Q: What chemical problem does this site on the bacterial phosphomannomutase CpsG pose?

A: A binder must cover a largely nonpolar helix face while accommodating the polar backbone of neighboring loops. These structures and outcomes are model predictions, so experiments could tell a different story.

Q: Here is the target: MAILTAVSCLTKKGQFIEGYYIVGLLAEAFLEKNPGAKIIHDPRLSWNTIDVVTAAGGTPVMSKTGHAFIKERMRKEDAIYGGEMSAHHYFRDFAYCDSGMIPWLLVAELVCLKGKTLGELVRDRMAAFPASGEINRKLAHPVEAINRVEQHFSREVLAVDRTDGISMTFADWRFNLRSSNTEPVVRLNVESRGDVQVMVIHTQEILSILTS

The starting minibinder, our first baseline, is: MADSERVIREFVRLLRRRPKILDKLSIDDLIEILSFFYEQRLRREMKPGEKSEEVISERVSDFEREAREALEELKRDRGGDGDPDPLFDDDDDD

Backbone model:
Amino acid sequence: MAILTAVSCLTKKGQFIEGYYIVGLLAEAFLEKNPGAKIIHDPRLSWNTIDVVTAAGGTPVMSKTGHAFIKERMRKEDAIYGGEMSAHHYFRDFAYCDSGMIPWLLVAELVCLKGKTLGELVRDRMAAFPASGEINRKLAHPVEAINRVEQHFSREVLAVDRTDGISMTFADWRFNLRSSNTEPVVRLNVESRGDVQVMVIHTQEILSILTS
Amino acid sequence: MADSERVIREFVRLLRRRPKILDKLSIDDLIEILSFFYEQRLRREMKPGEKSEEVISERVSDFEREAREALEELKRDRGGDGDPDPLFDDDDDD
Repeated sequence: MAILTAVSCLTKKGQFIEGYYIVGLLAEAFLEKNPGAKIIHDPRLSWNTIDVVTAAGGTPVMSKTGHAFIKERMRKEDAIYGGEMSAHHYFRDFAYCDSGMIPWLLVAELVCLKGKTLGELVRDRMAAFPASGEINRKLAHPVEAINRVEQHFSREVLAVDRTDGISMTFADWRFNLRSSNTEPVVRLNVESRGDVQVMVIHTQEILSILTS
Repeated sequence: MADSERVIREFVRLLRRRPKILDKLSIDDLIEILSFFYEQRLRREMKPGEKSEEVISERVSDFEREAREALEELKRDRGGDGDPDPLFDDDDDD
């Protein structure tokens, strides 16, 4: 099951690390040399990035996903770095271009400087903010399915954000749900605070409602 | 689609200009980094109908095997030569 695979905290040979956690790692590295800088991140999975950026003295700024939106927001905010969980990384000092090789080198340099493997660098972050990763479902009526999920949680929700699709926040978990512009596909991301089972249970709950 | 030979060749070329990284990181460390980014590209570039965890796992495993061979050769060449190419030093900030 994609959900169970996505929640693994192990970083041994063959273990998958969600790109979400690399965004936080790179943001922290930029903030070390650019105190107080702004970091652009997407709304799909956000808590780890906000936590890391805030602890490093920076300002996290949420933007709608997509390179055009991210680049526009970076220019508006004069943000030093912007990152998406989908492995797109944007650098102010390289004309806001997504350079495919820059993130590889930066991570290699971080591993050298910290004296820790990539898995070790992100292990505590993955435990602190367990994430489902992006889950895709092809549905006949994506908008109606999203509305069912929103209605289901409407009495329990503490905050709603519509920057990109719908994000609903609760005390110890949140999700983002959005539809594809090109296919009848709904995309789900769920994260929790410190409790993998909370994330897994609510992921399964939302998937059940989407397909009902 | 990500071409594994091209990706490995590019990474090796960049590592030749970064002897500090090459000297400090083990082949396993480099494989972990390479594999992570290759898998991210693979998942981004694959069409939804082509995605399966089994296909992704096989491609990443093949990539790791190829990358290990190239990195082992790179470290052997580094140990035998030790002279970086000064023409490429520090002028490439991309």

What happens with the binder substitutions R18I/E32Y?

A: Predicted affinity decreases sharply, and no reliable binding arrangement emerges. Loop residue Arg18 only grazes the target, whereas Glu32, in helix 3, hydrogen-bonds to the backbone of target Leu118 and Gly119. Losing that carboxylate is a plausible cause, though not an isolated one.

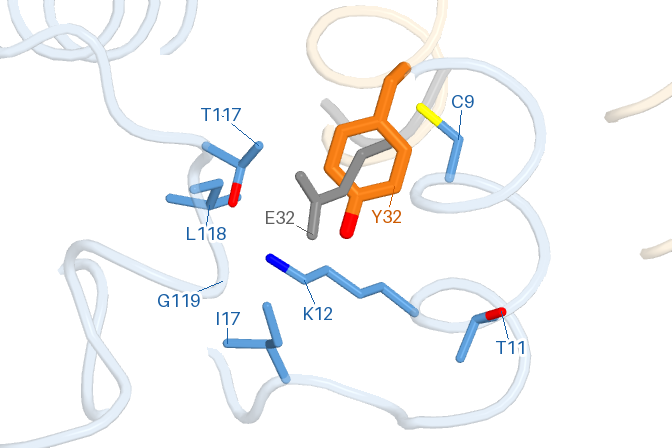
E32Y near target Leu118 and Gly119, with the old side chain gray, the new one orange and target residues blue. These views use one predicted model apiece and draw its polar contacts as dashes; only those that persist from model to model count as bonds in the text.

Q: What about I21L/F36A?

A: This design comes out ahead in the prediction and becomes the baseline. In helix 2, Leu21 keeps isoleucine's contacts with target Ala108, Glu109 and Cys112. In helix 3, Ala36 gives up most of phenylalanine's packing, while Gln40 gains target Phe16. Removing the ring may let the helix settle, but either substitution could be responsible.

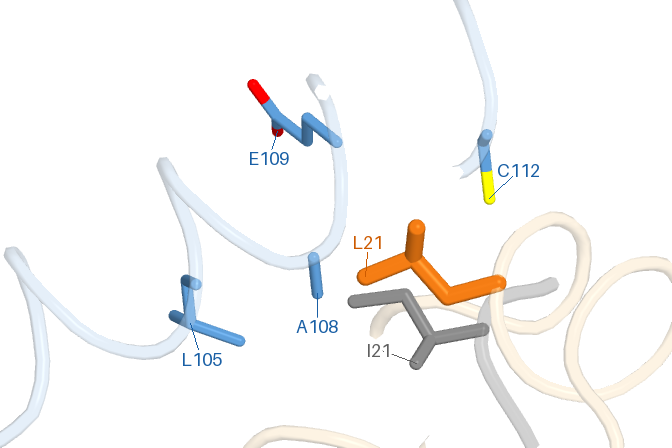
I21L beside target Ala108, Glu109 and Cys112.

Q: And L21M/E32R/R44K?

A: The calculation strongly disfavors it, and the binder docks differently. Met21 trades target Cys112 for Leu105. Arg32 reverses the charge and loses the backbone hydrogen bonds, while Lys44, in helix 3, drops arginine's bond to target Ala87. Losing both polar attachments may explain the move.

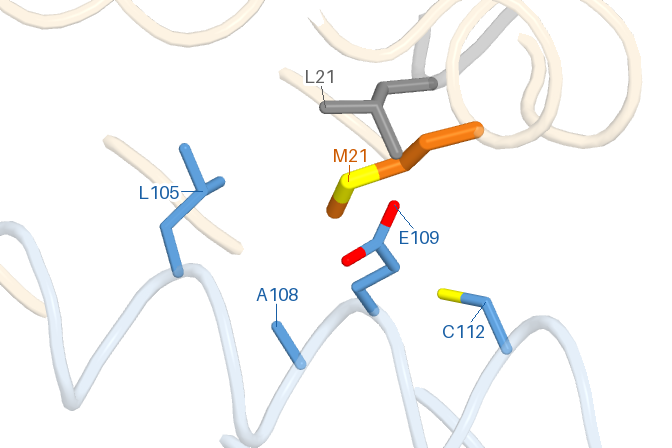
L21M near target Leu105, Ala108, Glu109 and Cys112.

Q: How does L25R/L34I/A36L/F37S fare?

A: The predicted effect is strongly negative. Loop residue Leu25 covers target Ala108, Val111 and Cys112; arginine retains only the last. In helix 3, Ile34 switches from target Trp104 to Met101, and Leu36 adds packing. Ser37 hydrogen-bonds to that tryptophan but abandons the ring's contacts with target Ile22, Pro103 and Val107. The additions apparently cannot replace the lost nonpolar cover.

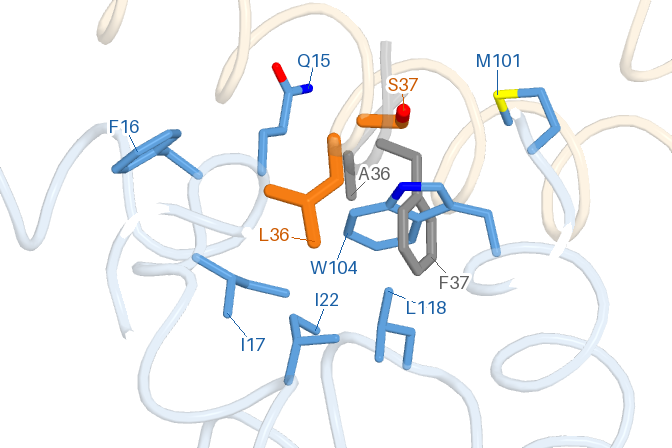
F37S and A36L near target Ile17, Ile22 and Trp104.

Q: What does A36T/Q40S do?

A: Predicted affinity is essentially unchanged, so the baseline stays. Thr36 rests against target Leu118, while the short Ser40, in helix 3, loses glutamine's hydrogen bond to the backbone of target Ile17. That bond may be dispensable, or the new packing may compensate.

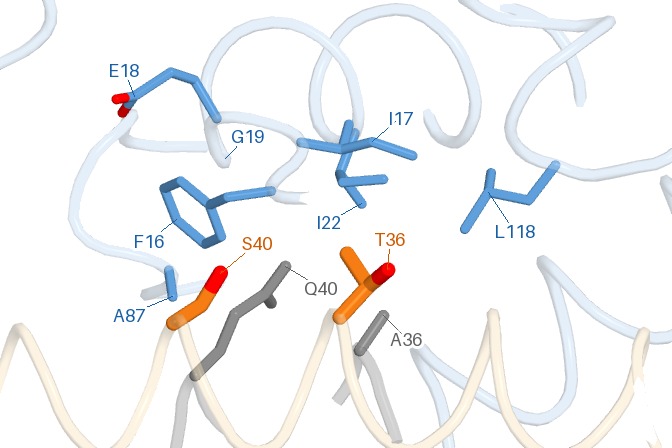
Q40S and A36T near target Phe16, Ile17 and Leu118.

Q: What about L14Q/F37Y/E64S?

A: The calculation favors this design, making it the baseline. Tyr37 lies against target Gly100, Met101 and Trp104, leaving Ile22, Pro103 and Val107. Gln14, in helix 1, keeps target Leu105 but releases Met101; position 64, in helix 4, has no lasting contact either way. A hydroxyl-tipped ring may suit the border between loop and helix, though its contribution is not isolated.

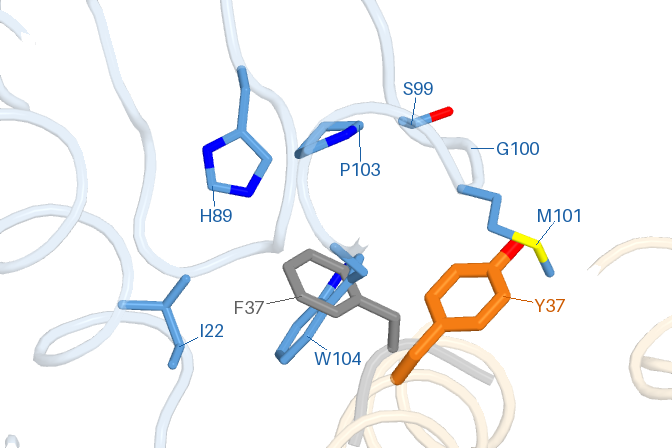
F37Y beside target Gly100, Met101 and Trp104.

Q: And L21I/E32L?

A: It comes out behind in the prediction. Ile21 keeps leucine's contacts and adds target Cys112. Leu32 still touches target Leu118 but cannot hydrogen-bond to the backbone there, suggesting that packing alone is a poor replacement for glutamate.

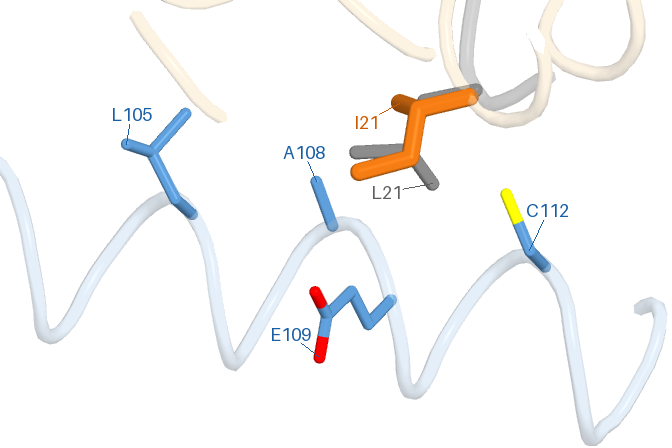
L21I beside target Ala108, Glu109 and Cys112.

Q: What follows from E32Y/Y37T?

A: A large decrease in predicted affinity, with no dependable placement of the binder. The design removes both the carboxylate that binds target Leu118 and Gly119 and the ring against target Trp104. Either loss could matter.

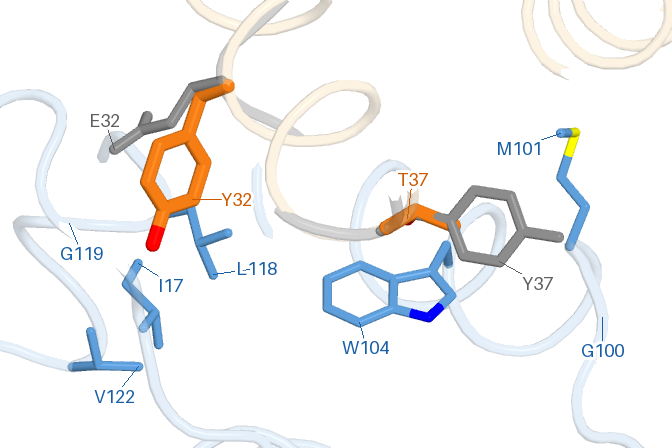
E32Y and Y37T laid onto the baseline's pose, near target Trp104, Leu118 and Gly119.

Q: How about I33V/E39A, both in helix 3?

A: The predicted effect is neutral, and the baseline stands. Val33 keeps target Ala108 and Leu118, exchanging Val111 for Trp104 and Val107, so a smaller branched side chain seems adequate. Ala39 loses glutamate's contact with target Phe16 at no evident cost.

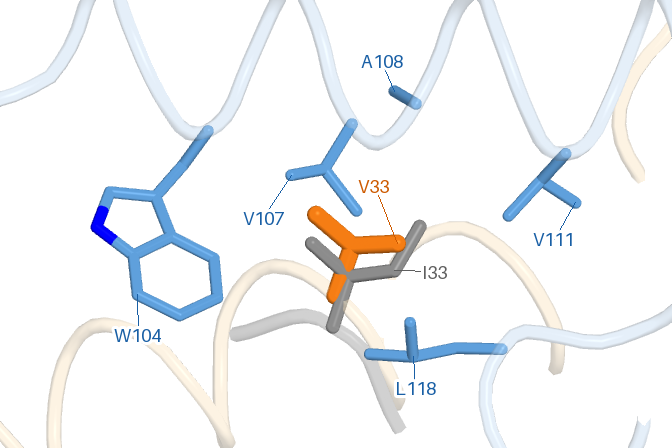
I33V among target Trp104, Val107, Ala108, Val111 and Leu118.

Q: And E39A/Q40T/S64R/F88K?

A: It finishes level with the baseline in the prediction and is not kept. The binder shifts, with Ala39 still touching target Phe16. Thr40 trades glutamine's hydrogen bond and aromatic neighbors for target Ala87, while Arg64 gains a backbone bond to target Lys12, perhaps compensating. Position 88, in helix 5, remains outside the interface.

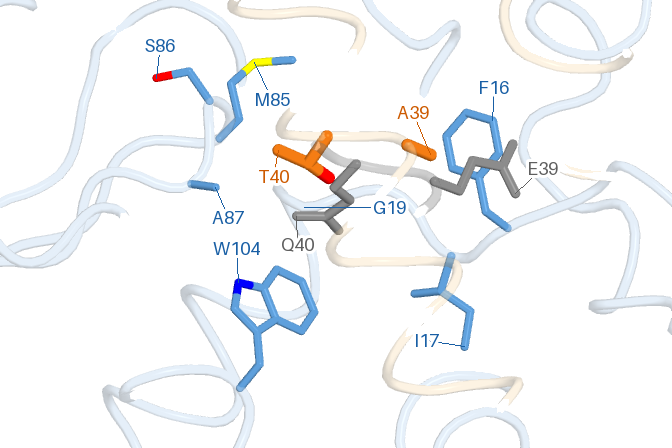
Q40T and E39A near target Phe16, Ile17 and Ala87.

Q: What does V7F/E10I/Q40V/K51N do?

A: Predicted affinity decreases, and the binder shifts. In helix 1, Phe7 loses valine's faint contact with target Met101, which Ile10 touches as glutamate does. Loop position 51 stays unengaged. Val40 reaches target Ser86 and Ala87 but loses Trp104 and the Ile17 bond. Serine and threonine also lack that bond, so its loss is probably not the whole explanation.

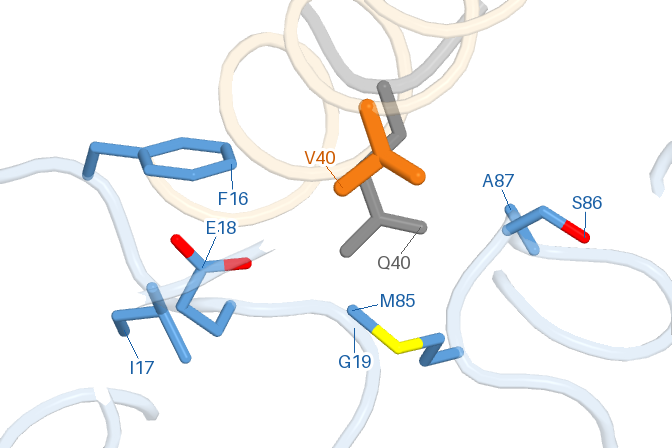
Q40V near target Phe16, Ser86 and Ala87.

Q: What about D29Q/R44L?

A: The calculation shows no real preference, so the baseline remains. Position 29, in helix 3, only brushes the target with either residue. Leu44 replaces arginine's backbone bond to target Ser99 with packing against Ser86, suggesting that the charge is not essential.

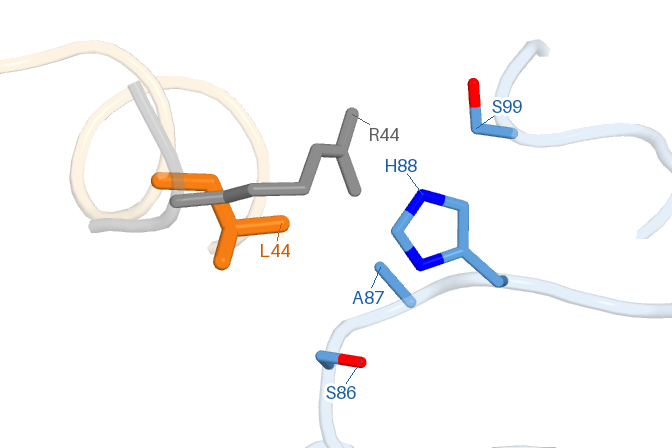
R44L near target Ser86 and Ser99.

Q: And R18K/K24L/Q40L/R44K?

A: This design is heavily disfavored by the calculation, which finds no convincing complex. Arg18 is peripheral, and Lys24, in helix 2, normally touches target Cys112. Leu40 cannot reproduce glutamine's hydrogen bond, and Lys44 offers fewer bonding directions than arginine. The blame cannot be assigned to one substitution.

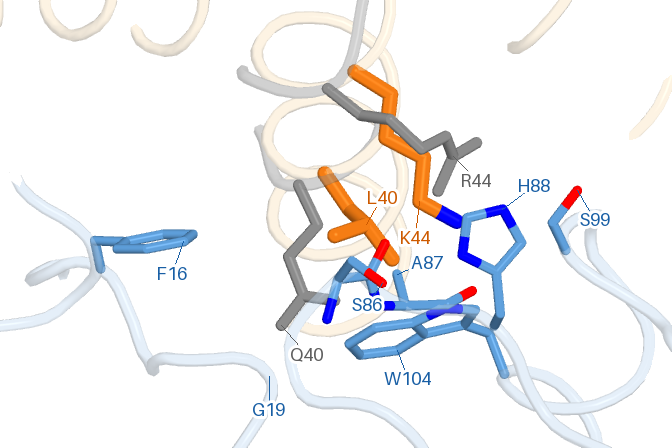
Q40L and R44K laid onto the baseline's pose, near target Phe16, Ser99 and Trp104.

Q: How does D3N/K20H/Q40N/S57R fare?

A: Predicted affinity increases, and this becomes the baseline. His20, in helix 2, hydrogen-bonds to target Glu109, where lysine has no stable contact. Asn40 keeps glutamine's packing and Ile17 bond on the target, adding a backbone bond to Gly19; the shorter amide may fit this spot better. Loop residue Asn3 and Arg57, in helix 4, remain unengaged. The new bonds plausibly share the credit.

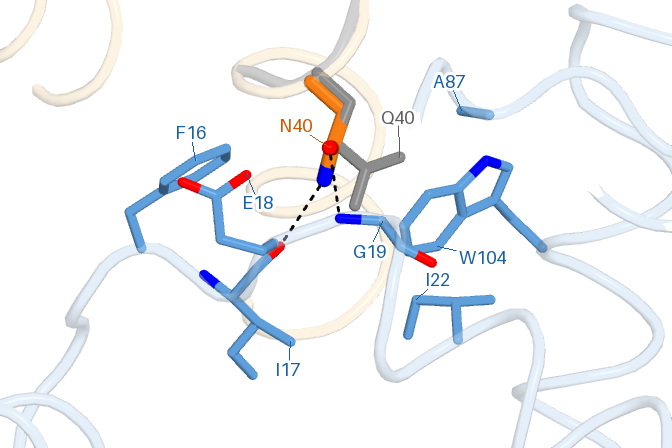
Q40N near target Phe16, Ile17, Gly19 and Trp104.

Q: What happens with I33M/R44I?

A: It falls far behind in the prediction, and the binder shifts. Met33 keeps target Ala108 and Val111 but loses Trp104, Val107 and Leu118. Ile44 exchanges backbone bonds to target Ser86 and Ser99 for packing. Since leucine is tolerated at 44, suspicion falls on the flexible methionine or on isoleucine's shape.

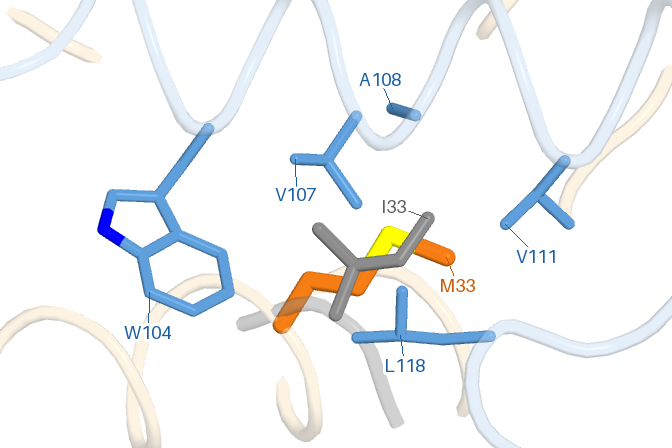
I33M among target Trp104, Val107, Ala108, Val111 and Leu118.

Q: And Q14I/E39W?

A: The predicted effect is negative. Ile14 adds target Met101 to glutamine's Leu105 contact, and the bulky Trp39 touches target Phe16, as glutamate does. Binder Arg43 gains a salt bridge with target Glu18, while Phe11, Leu21 and Tyr37 of the binder each lose a contact. These mixed changes do not clearly explain the result.

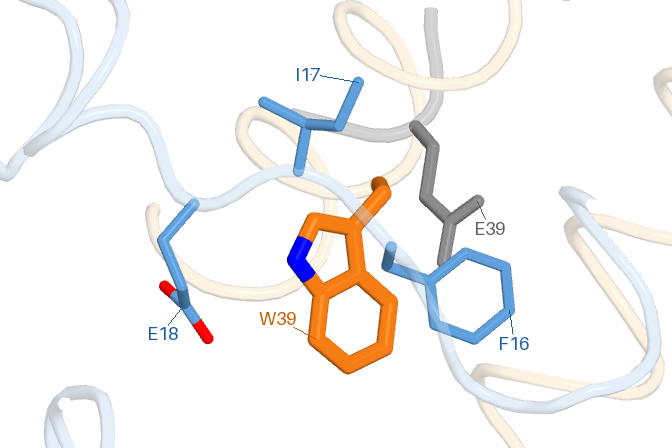
E39W near target Phe16, Ile17 and Glu18.

Q: Which design is best overall?

A: The one combining I21L/F36A, L14Q/F37Y/E64S and D3N/K20H/Q40N/S57R, which comes out far ahead of the start in the prediction, with a confidently modelled interface.

Its sequence is: MANSERVIREFVRQLRRRPHLLDKLSIDDLIEILSAYYENRLRREMKPGEKSEEVIRERVSDFSREAREALEELKRDRGGDGDPDPLFDDDDDD

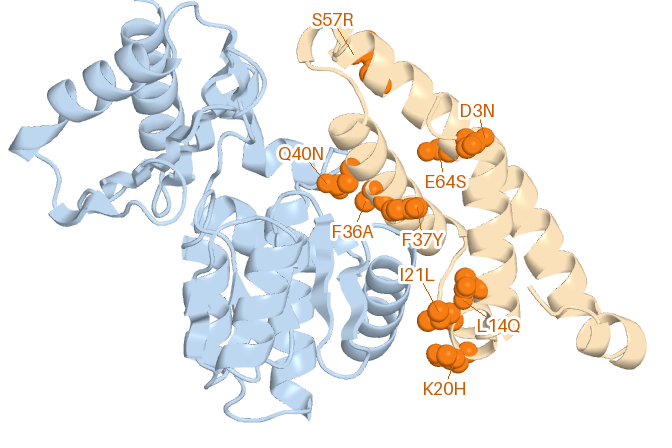
The whole final complex, with the target pale blue, the binder pale orange and side chains that differ from the start as orange spheres.

Q: What does this target want from a binder?

A: The predictions favor nonpolar cover of the target helix from Met101 to Cys112, supplied by binder Phe11, Leu21, Leu25, isoleucine or valine at 33, and an aromatic ring at 37, with a small residue at 36. Around this core they favor hydrogen bonds: Glu32 to the backbone of target Leu118 and Gly119, Asn40 to that of Ile17 and Gly19, and His20 to target Glu109. Binder Arg44 also bonds to the target's backbone, though leucine is tolerated there.

Because the substitutions come in groups, the cautions are inferences. The predictions argue against replacing Glu32, shrinking the ring at 37, or placing arginine at 25, methionine at 33, tryptophan at 39, valine or leucine at 40, or lysine or isoleucine at 44.